Remodelling a minibinder against a CesT family chaperone

The target was a CesT family type III secretion system chaperone from Alphaproteobacteria, possibly a single domain of the full protein. Its binding site spanned the face and edge of a β-sheet, a neighbouring helix and the surrounding loops.

Target sequence: MFFDDLLARFGESLGMQDLCFDERDRCEFEFERLGHLQLEKKEDHLSVALSQTYDRFNPSMASKALAQSHFNSIFRYPVRAGLSKDERLVFFVQLDQSQADLSILEQVLDELSERFRQLAA

Starting binder sequence: KVLKVKIYLYNDDFYYFEIVNEEDVEEEELSQAAALFLKLAEKIKEVLENEEEEEEEEEIIELDEEPIETLAEMIQEALKNNKVVTIEFPV

The two are predicted to dock like this:
């Protein structure tokens, strides 16, 4: 319920009405520049994962992703790096109910986007 | 000092790493974890490219050419069963 209200407010900020989690407790977005966003409700946590395709022939990008996730973790919430089955790099944050509101969610999205921009530098 | 890493499979969608050391960790100390991350990325690629062939398990002679390769294979198998693996890297 709490995360349902948060998702609805997030949707309204994007100009979308009646956003809700699906039967798997997920909501997914495909952004032209940001990449694929997955929100998932798990009991008292909201999982926020942003992913982009990467060149599988450039292993240094995956190495940088791991290093930047830990060494550049000046963000208030831990950012984790992963790799999906679809060969996308993932930056991932989990927020508990006490941490999550619309402002924090937007800050998380900005930070995850910035992590991808730093990989390109 | 040892680097402590937890490796997770999230919803069969992606692997992710969690550095669980309480002390500060230097970038130099992440080199083995980064190598493992890259090797696991290769294993994911191989699985996806061989979906038609995954139904049969081959007789496996232990492959000892690279410690990191063998470790990655062990982690993949463990994650299929348990979803979380803890690895300690001496640094």

The 91-residue binder began with its second strand paired to the target's backbone at A81 and L83. Its first strand and the hairpin loop after it met a polar patch around target R26, E40 and K42, while its first helix lay against the target's helix and sheet edge.

All structures and binding effects here came from computation, not experiment. Each step made several substitutions in the template, the best design up to then, and was compared with it. Target residues are labelled as such, and all others belong to the binder.

1. F14D, V25T, E27R and A33L were predicted to weaken binding greatly, and the template was kept. The new complex could not be placed reliably. In the template, F14 on the second strand covered target S84, V90 and F92, loop residue V25 touched target H70, and helix residues E27 and A33 met target F71 and, faintly, L66. Putting a charge on the largely hydrophobic patch under F14 was a plausible cause, though not an isolated one.

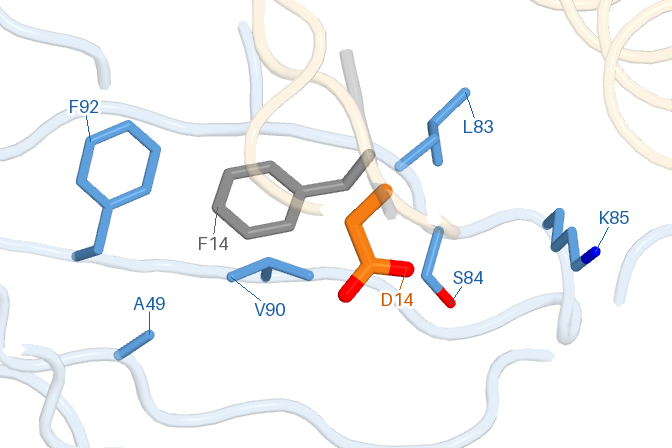
F14D near target S84, V90 and F92, with the old side chain gray, the new one orange and target residues blue. Each close-up shows one of several predicted models, with close polar atoms joined by dashes; the text goes by what most predictions agree on, which may be fewer bonds.

2. With Y15F and F17M in the second strand, the modelled interaction got stronger, and this design became the template. Both positions kept their backbone hydrogen bonds, to target L83 and A81 respectively. F15 added packing against target L83, while M17 took over the contact with target L66. Losing the hydroxyl may have suited this nonpolar edge, but flexible methionine could also have helped.

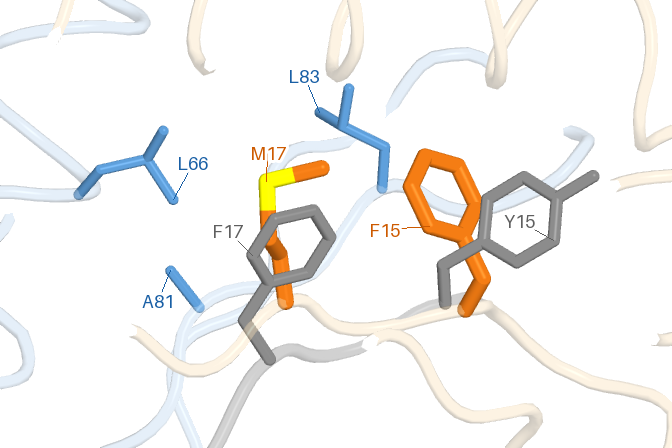
Y15F and F17M beside target L66, A81 and L83.

3. N11Y, D13S, N21S and A34V gave a far inferior design by the score, and it was dropped. At the end of the first strand, Y11 traded hydrogen bonds to target E40 and K42 for packing on target R26 and E40. In the hairpin, S13 lost the salt bridge to target R26. Loop residue S21 gave up a marginal contact, and helix residue V34 met target L66 in place of A62. The loss of polar pairing probably contributed.

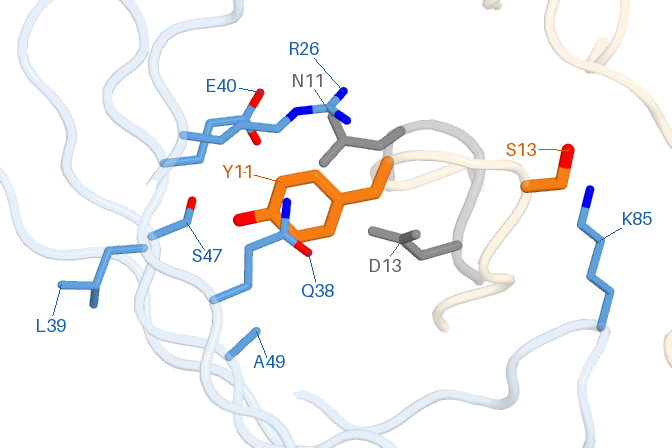
N11Y and D13S near target R26, E40 and K85, with the old binder laid onto the new pose.

4. E29A in the first helix and I75V in the second were predicted to strengthen binding, and both entered the template. Neither position held a steady target contact before or after. Elsewhere, D12 gained a backbone hydrogen bond to target K85 and L30 lost its packing on target L66. These contacts did not clearly explain the gain.

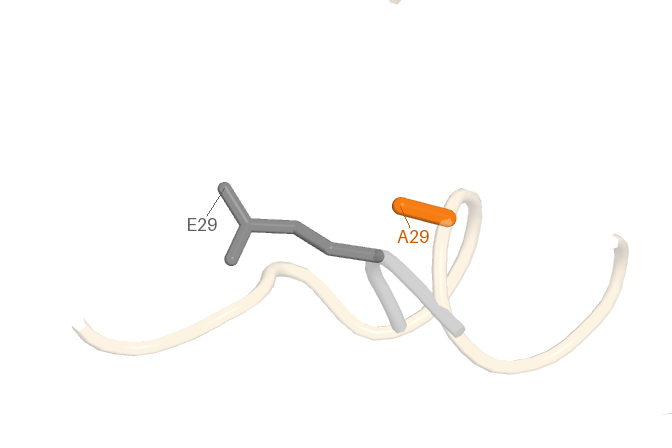
E29A, with no target residue close enough to be drawn.

5. Y10N, L30D, F37M and L38Q made the modelled interaction much weaker and were discarded. On the first strand, N10 hydrogen-bonded to target K42 but lost tyrosine's broad packing. Along the helix, D30 only grazed target A67, M37 lost target A62, A81 and L89, and Q38 lost target Y54 and P59. Stripping hydrophobic bulk from this helix face was a likely cost.

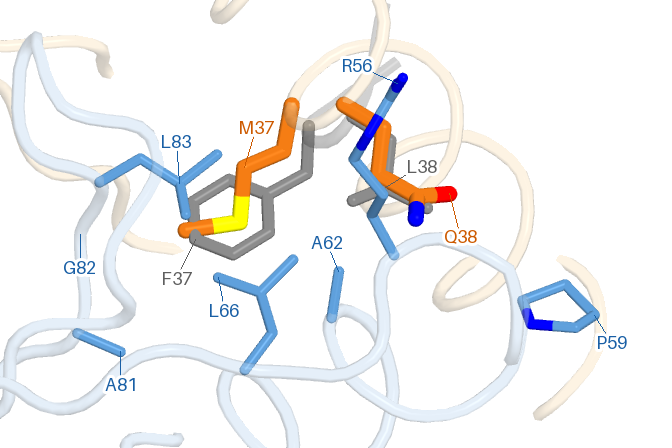
F37M and L38Q among target P59, A62, L66 and L83.

6. After N11A and Y16K, predicted binding weakened sharply, so the template stood. No dependable bound structure emerged. N11 had hydrogen-bonded to target E40 and K42, which alanine's side chain could not do. Y16 on the second strand had rested on target R80 and F92, where lysine would replace a ring with a positive charge beside arginine. Either change could have been responsible.

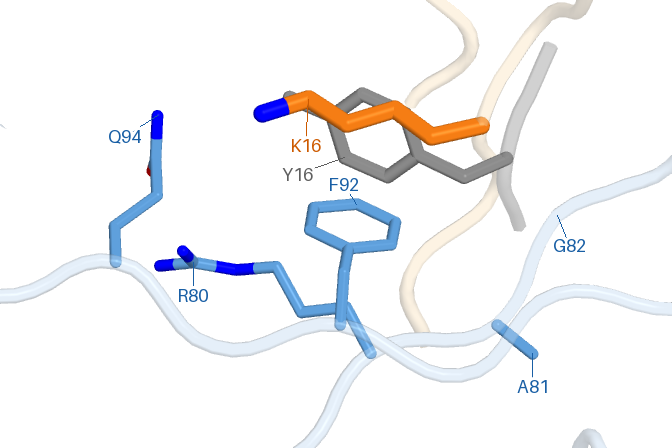
Y16K near target R80 and F92.

7. The pair F15Y and F37Y was inferior by the score and was not kept. Y15 retained its contacts with target L83. Y37 gained hydrogen bonds to the backbone of target A81 and L83, but lost packing on target A62, A81 and L89. Burying a hydroxyl carries a desolvation cost, which the new bonds may not have repaid.

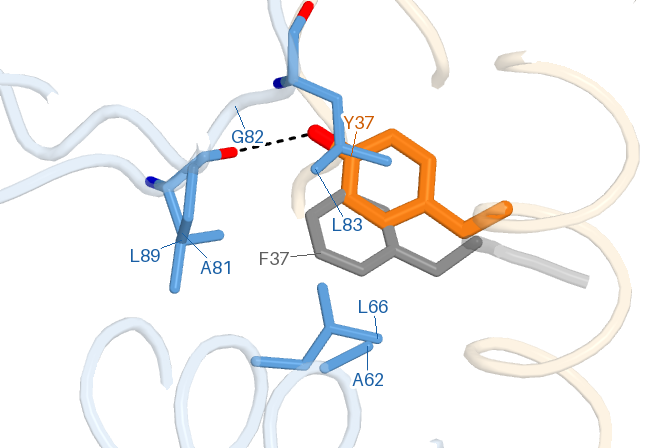
F37Y among target A62, L66, A81, L83 and L89.

8. Y10V, F15S, E18Q and N21E were predicted to weaken binding, leaving the template as it was. V10 still touched target F92 but lost the hydrogen bonds to target E40 and S47. S15 kept the strand pairing without packing on target L83. Further along that strand, Q18 reduced a salt bridge with target R80 to a hydrogen bond, and E21 lost a backbone hydrogen bond to target H70. Several modest losses may have added up.

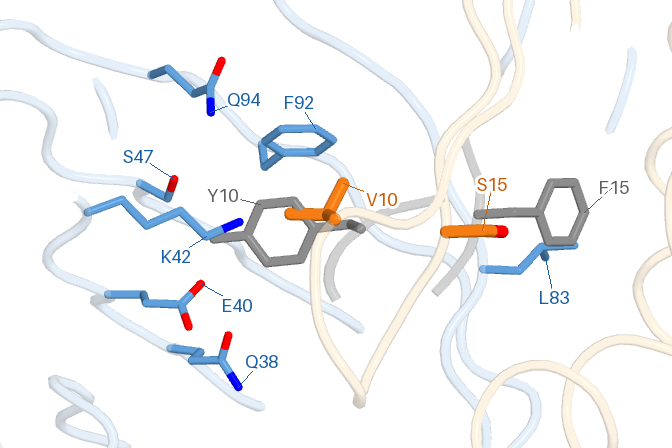
Y10V and F15S near target E40, S47, L83 and F92.

9. The loop substitutions D13G and E23K left the modelled interaction far weaker and were set aside. G13 kept its backbone bond to target K85 and shed an unfavourable approach to target E40, but lost the salt bridge to target R26. Position 23 only brushed target H70 and F71 either way. That pointed tentatively to D13G, through lost charge or a looser hairpin.

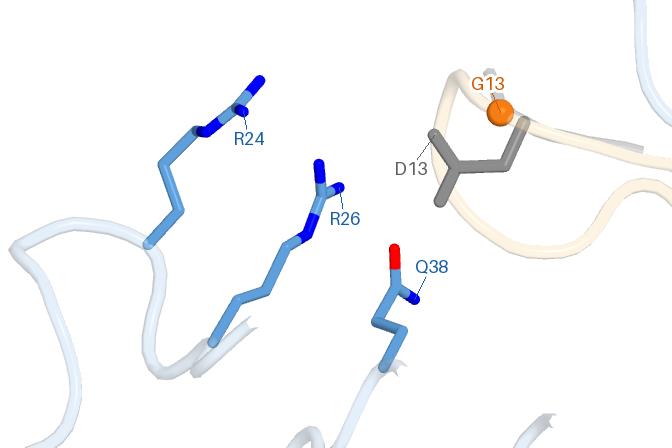
D13G near target R24, R26 and Q38.

10. F15Y with M17Y proved greatly inferior by the score, and the template stayed. The strand pairing survived and Y17 still met target L66, but Y15 stopped packing on target L83, and F37 lost target A62 and A81. Since phenylalanine had fitted at position 17 originally, the added hydroxyls may have disturbed this nonpolar cluster.

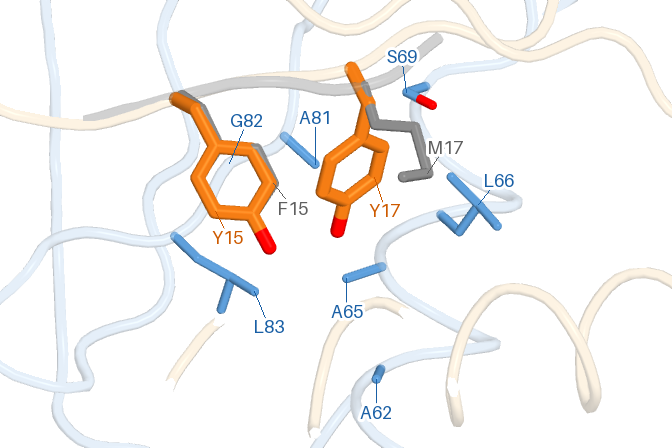
M17Y and F15Y beside target A62, L66, A81 and L83.

11. D12E and E22K left predicted binding about the same and were not adopted. In the hairpin, E12 preserved the salt bridges to target R24 and R26 and the backbone bond to target K85, suggesting that either acid could serve. Loop residue K22 gained a backbone hydrogen bond to target N72, without evident net benefit.

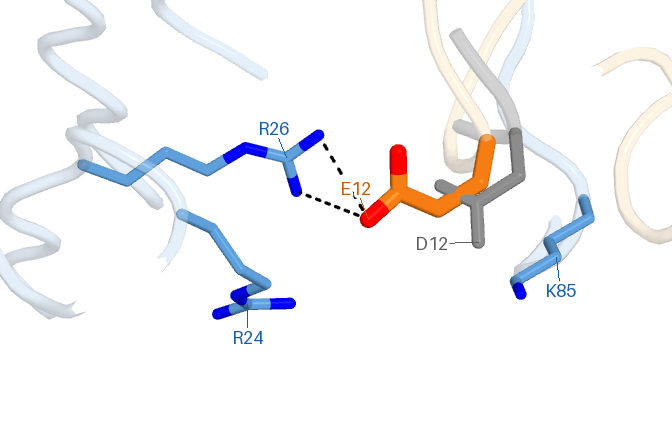
D12E near target R24, R26 and K85.

12. Under D13Y, F14Q, E18N and A34G, the modelled interaction got much weaker, and the design was abandoned. Its placement was too uncertain to read contacts from. The substitutions removed the acids facing target R26 and R80, the ring over target V90 and F92, and the methyl group against target A62 and S63. Glycine could also have destabilised the helix, so no single cause stood out.

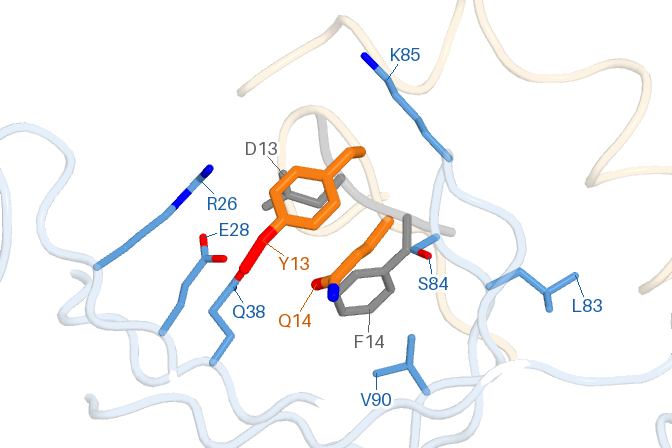
D13Y and F14Q near target R26, S84, K85 and V90.

13. Combining D12E and F37Y was predicted to weaken binding substantially, so neither was taken forward here. E12 kept its salt bridges but lost the backbone bond to target K85. Y37 hydrogen-bonded to the backbone of target A81 and G82 and again lost packing on target A62, A81 and L89. Because D12E had been tolerated in step 11, tyrosine was the likelier culprit.

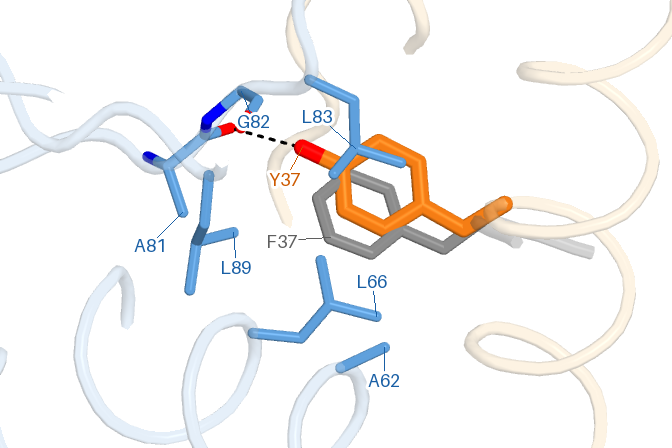
F37Y beside target A81, G82, L83 and L89.

14. F15M and A41G were roughly level with the template by the score and did not replace it. M15 kept both the backbone bond and the packing with target L83, so a ring seemed unnecessary there. In the helix, G41 nearly lost contact with target L83, while I44 gained packing on target S84 and K85, perhaps in compensation.

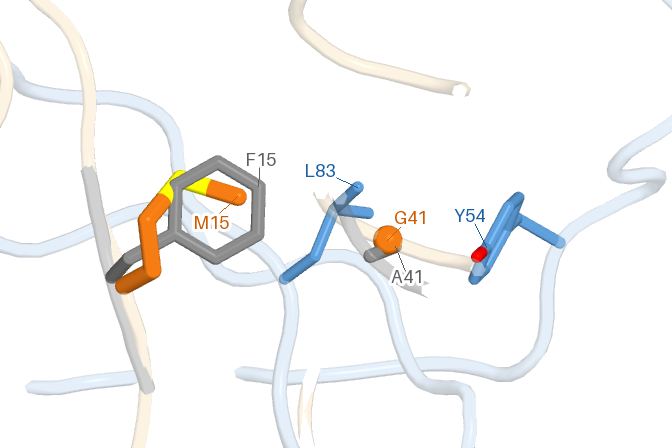
F15M and A41G near target Y54 and L83.

15. With Y10N and D24Q, the modelled interaction hardly changed, and the template remained. N10 exchanged tyrosine's contacts for hydrogen bonds to target K42, and loop residue Q24 newly touched target F71. D13 lost its salt bridge to target R26 but, like N11, gained a hydrogen bond to target Q38. This polar network appeared adaptable, which suggested that the helix substitutions had done most of the damage in step 5.

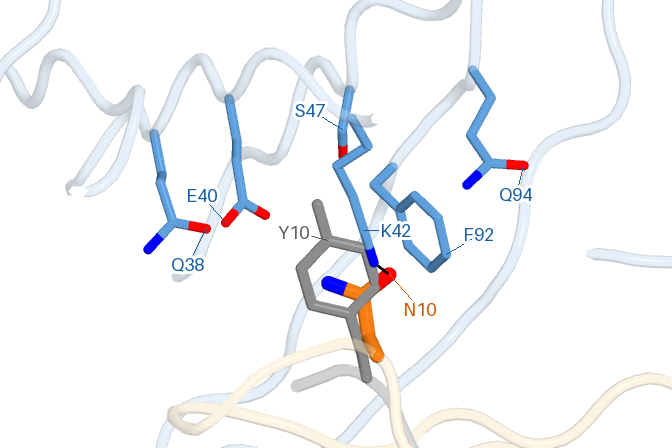
Y10N near target E40, K42, S47 and F92.

16. Y10Q, D12E, D24P and E55G were superior by the score and formed the new template. Q10 gave up tyrosine's bonds to target E40 and S47, kept packing on target F92 and made a backbone hydrogen bond to target K42. E12 held target R26 and K85 but not R24, and N11 gained contacts with target R26 and Q38. In the loops, P24 skimmed target F71 and N72, and G55 made no steady contact. A better-seated hairpin or a stiffer loop at P24 might have helped, but no substitution could be credited alone.

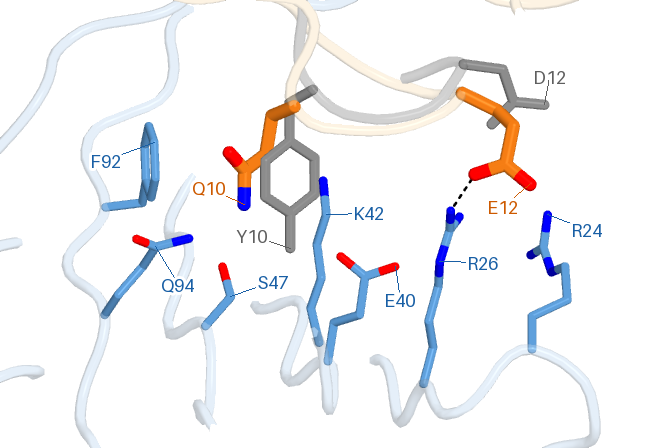
Y10Q and D12E near target R24, R26, K42 and F92.

17. V5L and A35R made little difference to predicted binding and were left out. Neither position, in the first strand and first helix respectively, contacted the target steadily before or after, consistent with the flat result.

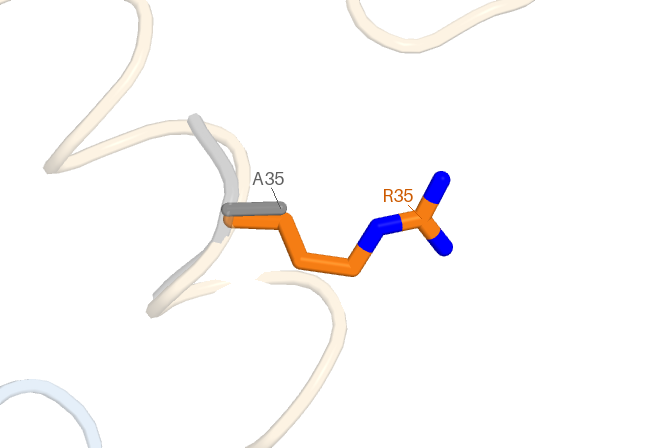
A35R, with no target residue close enough to be drawn.

The best design came from step 16 and carried Y10Q, D12E, Y15F, F17M, D24P, E29A, E55G and I75V. It had a confidently modelled interface and was predicted to bind far more strongly than the starting binder.

Final binder sequence: KVLKVKIYLQNEDFFYMEIVNEEPVEEEALSQAAALFLKLAEKIKEVLENEEEEGEEEEIIELDEEPIETLAEMVQEALKNNKVVTIEFPV

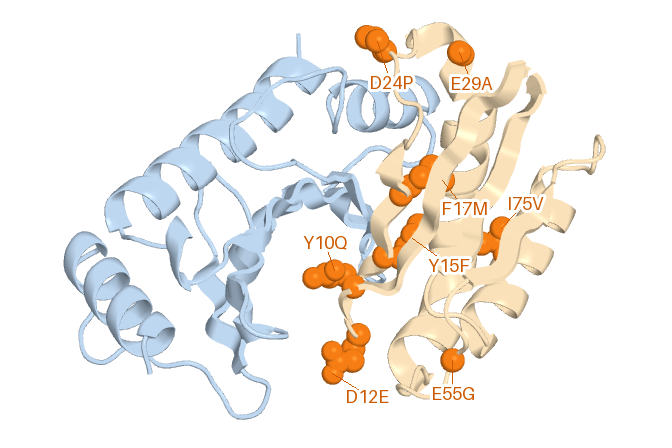
The whole final complex, with the target pale blue, the binder pale orange and side chains that differ from the start as orange spheres.

Overall, the predictions favored a strand paired with target A81 and L83 and flanked by nonpolar packing. That meant aromatic rings at binder positions 14 and 16 over target F92, phenylalanine or methionine at 15 against target L83, and methionine at 17 against target L66. On the helix, they favored F37 at the sheet edge, with L30 and L38 against the target's helix.

Around this core, the predictions favored polar partners: N11 for target Q38 and E40, either acid at 12 and aspartate at 13 near target R26, and E18 for target R80. Position 10 accepted tyrosine or an amide side chain. Although these preferences came from grouped substitutions, the computed results argued against tyrosine at 17 or 37, charged or polar replacements on the hydrophobic faces, and removing N11 or D13.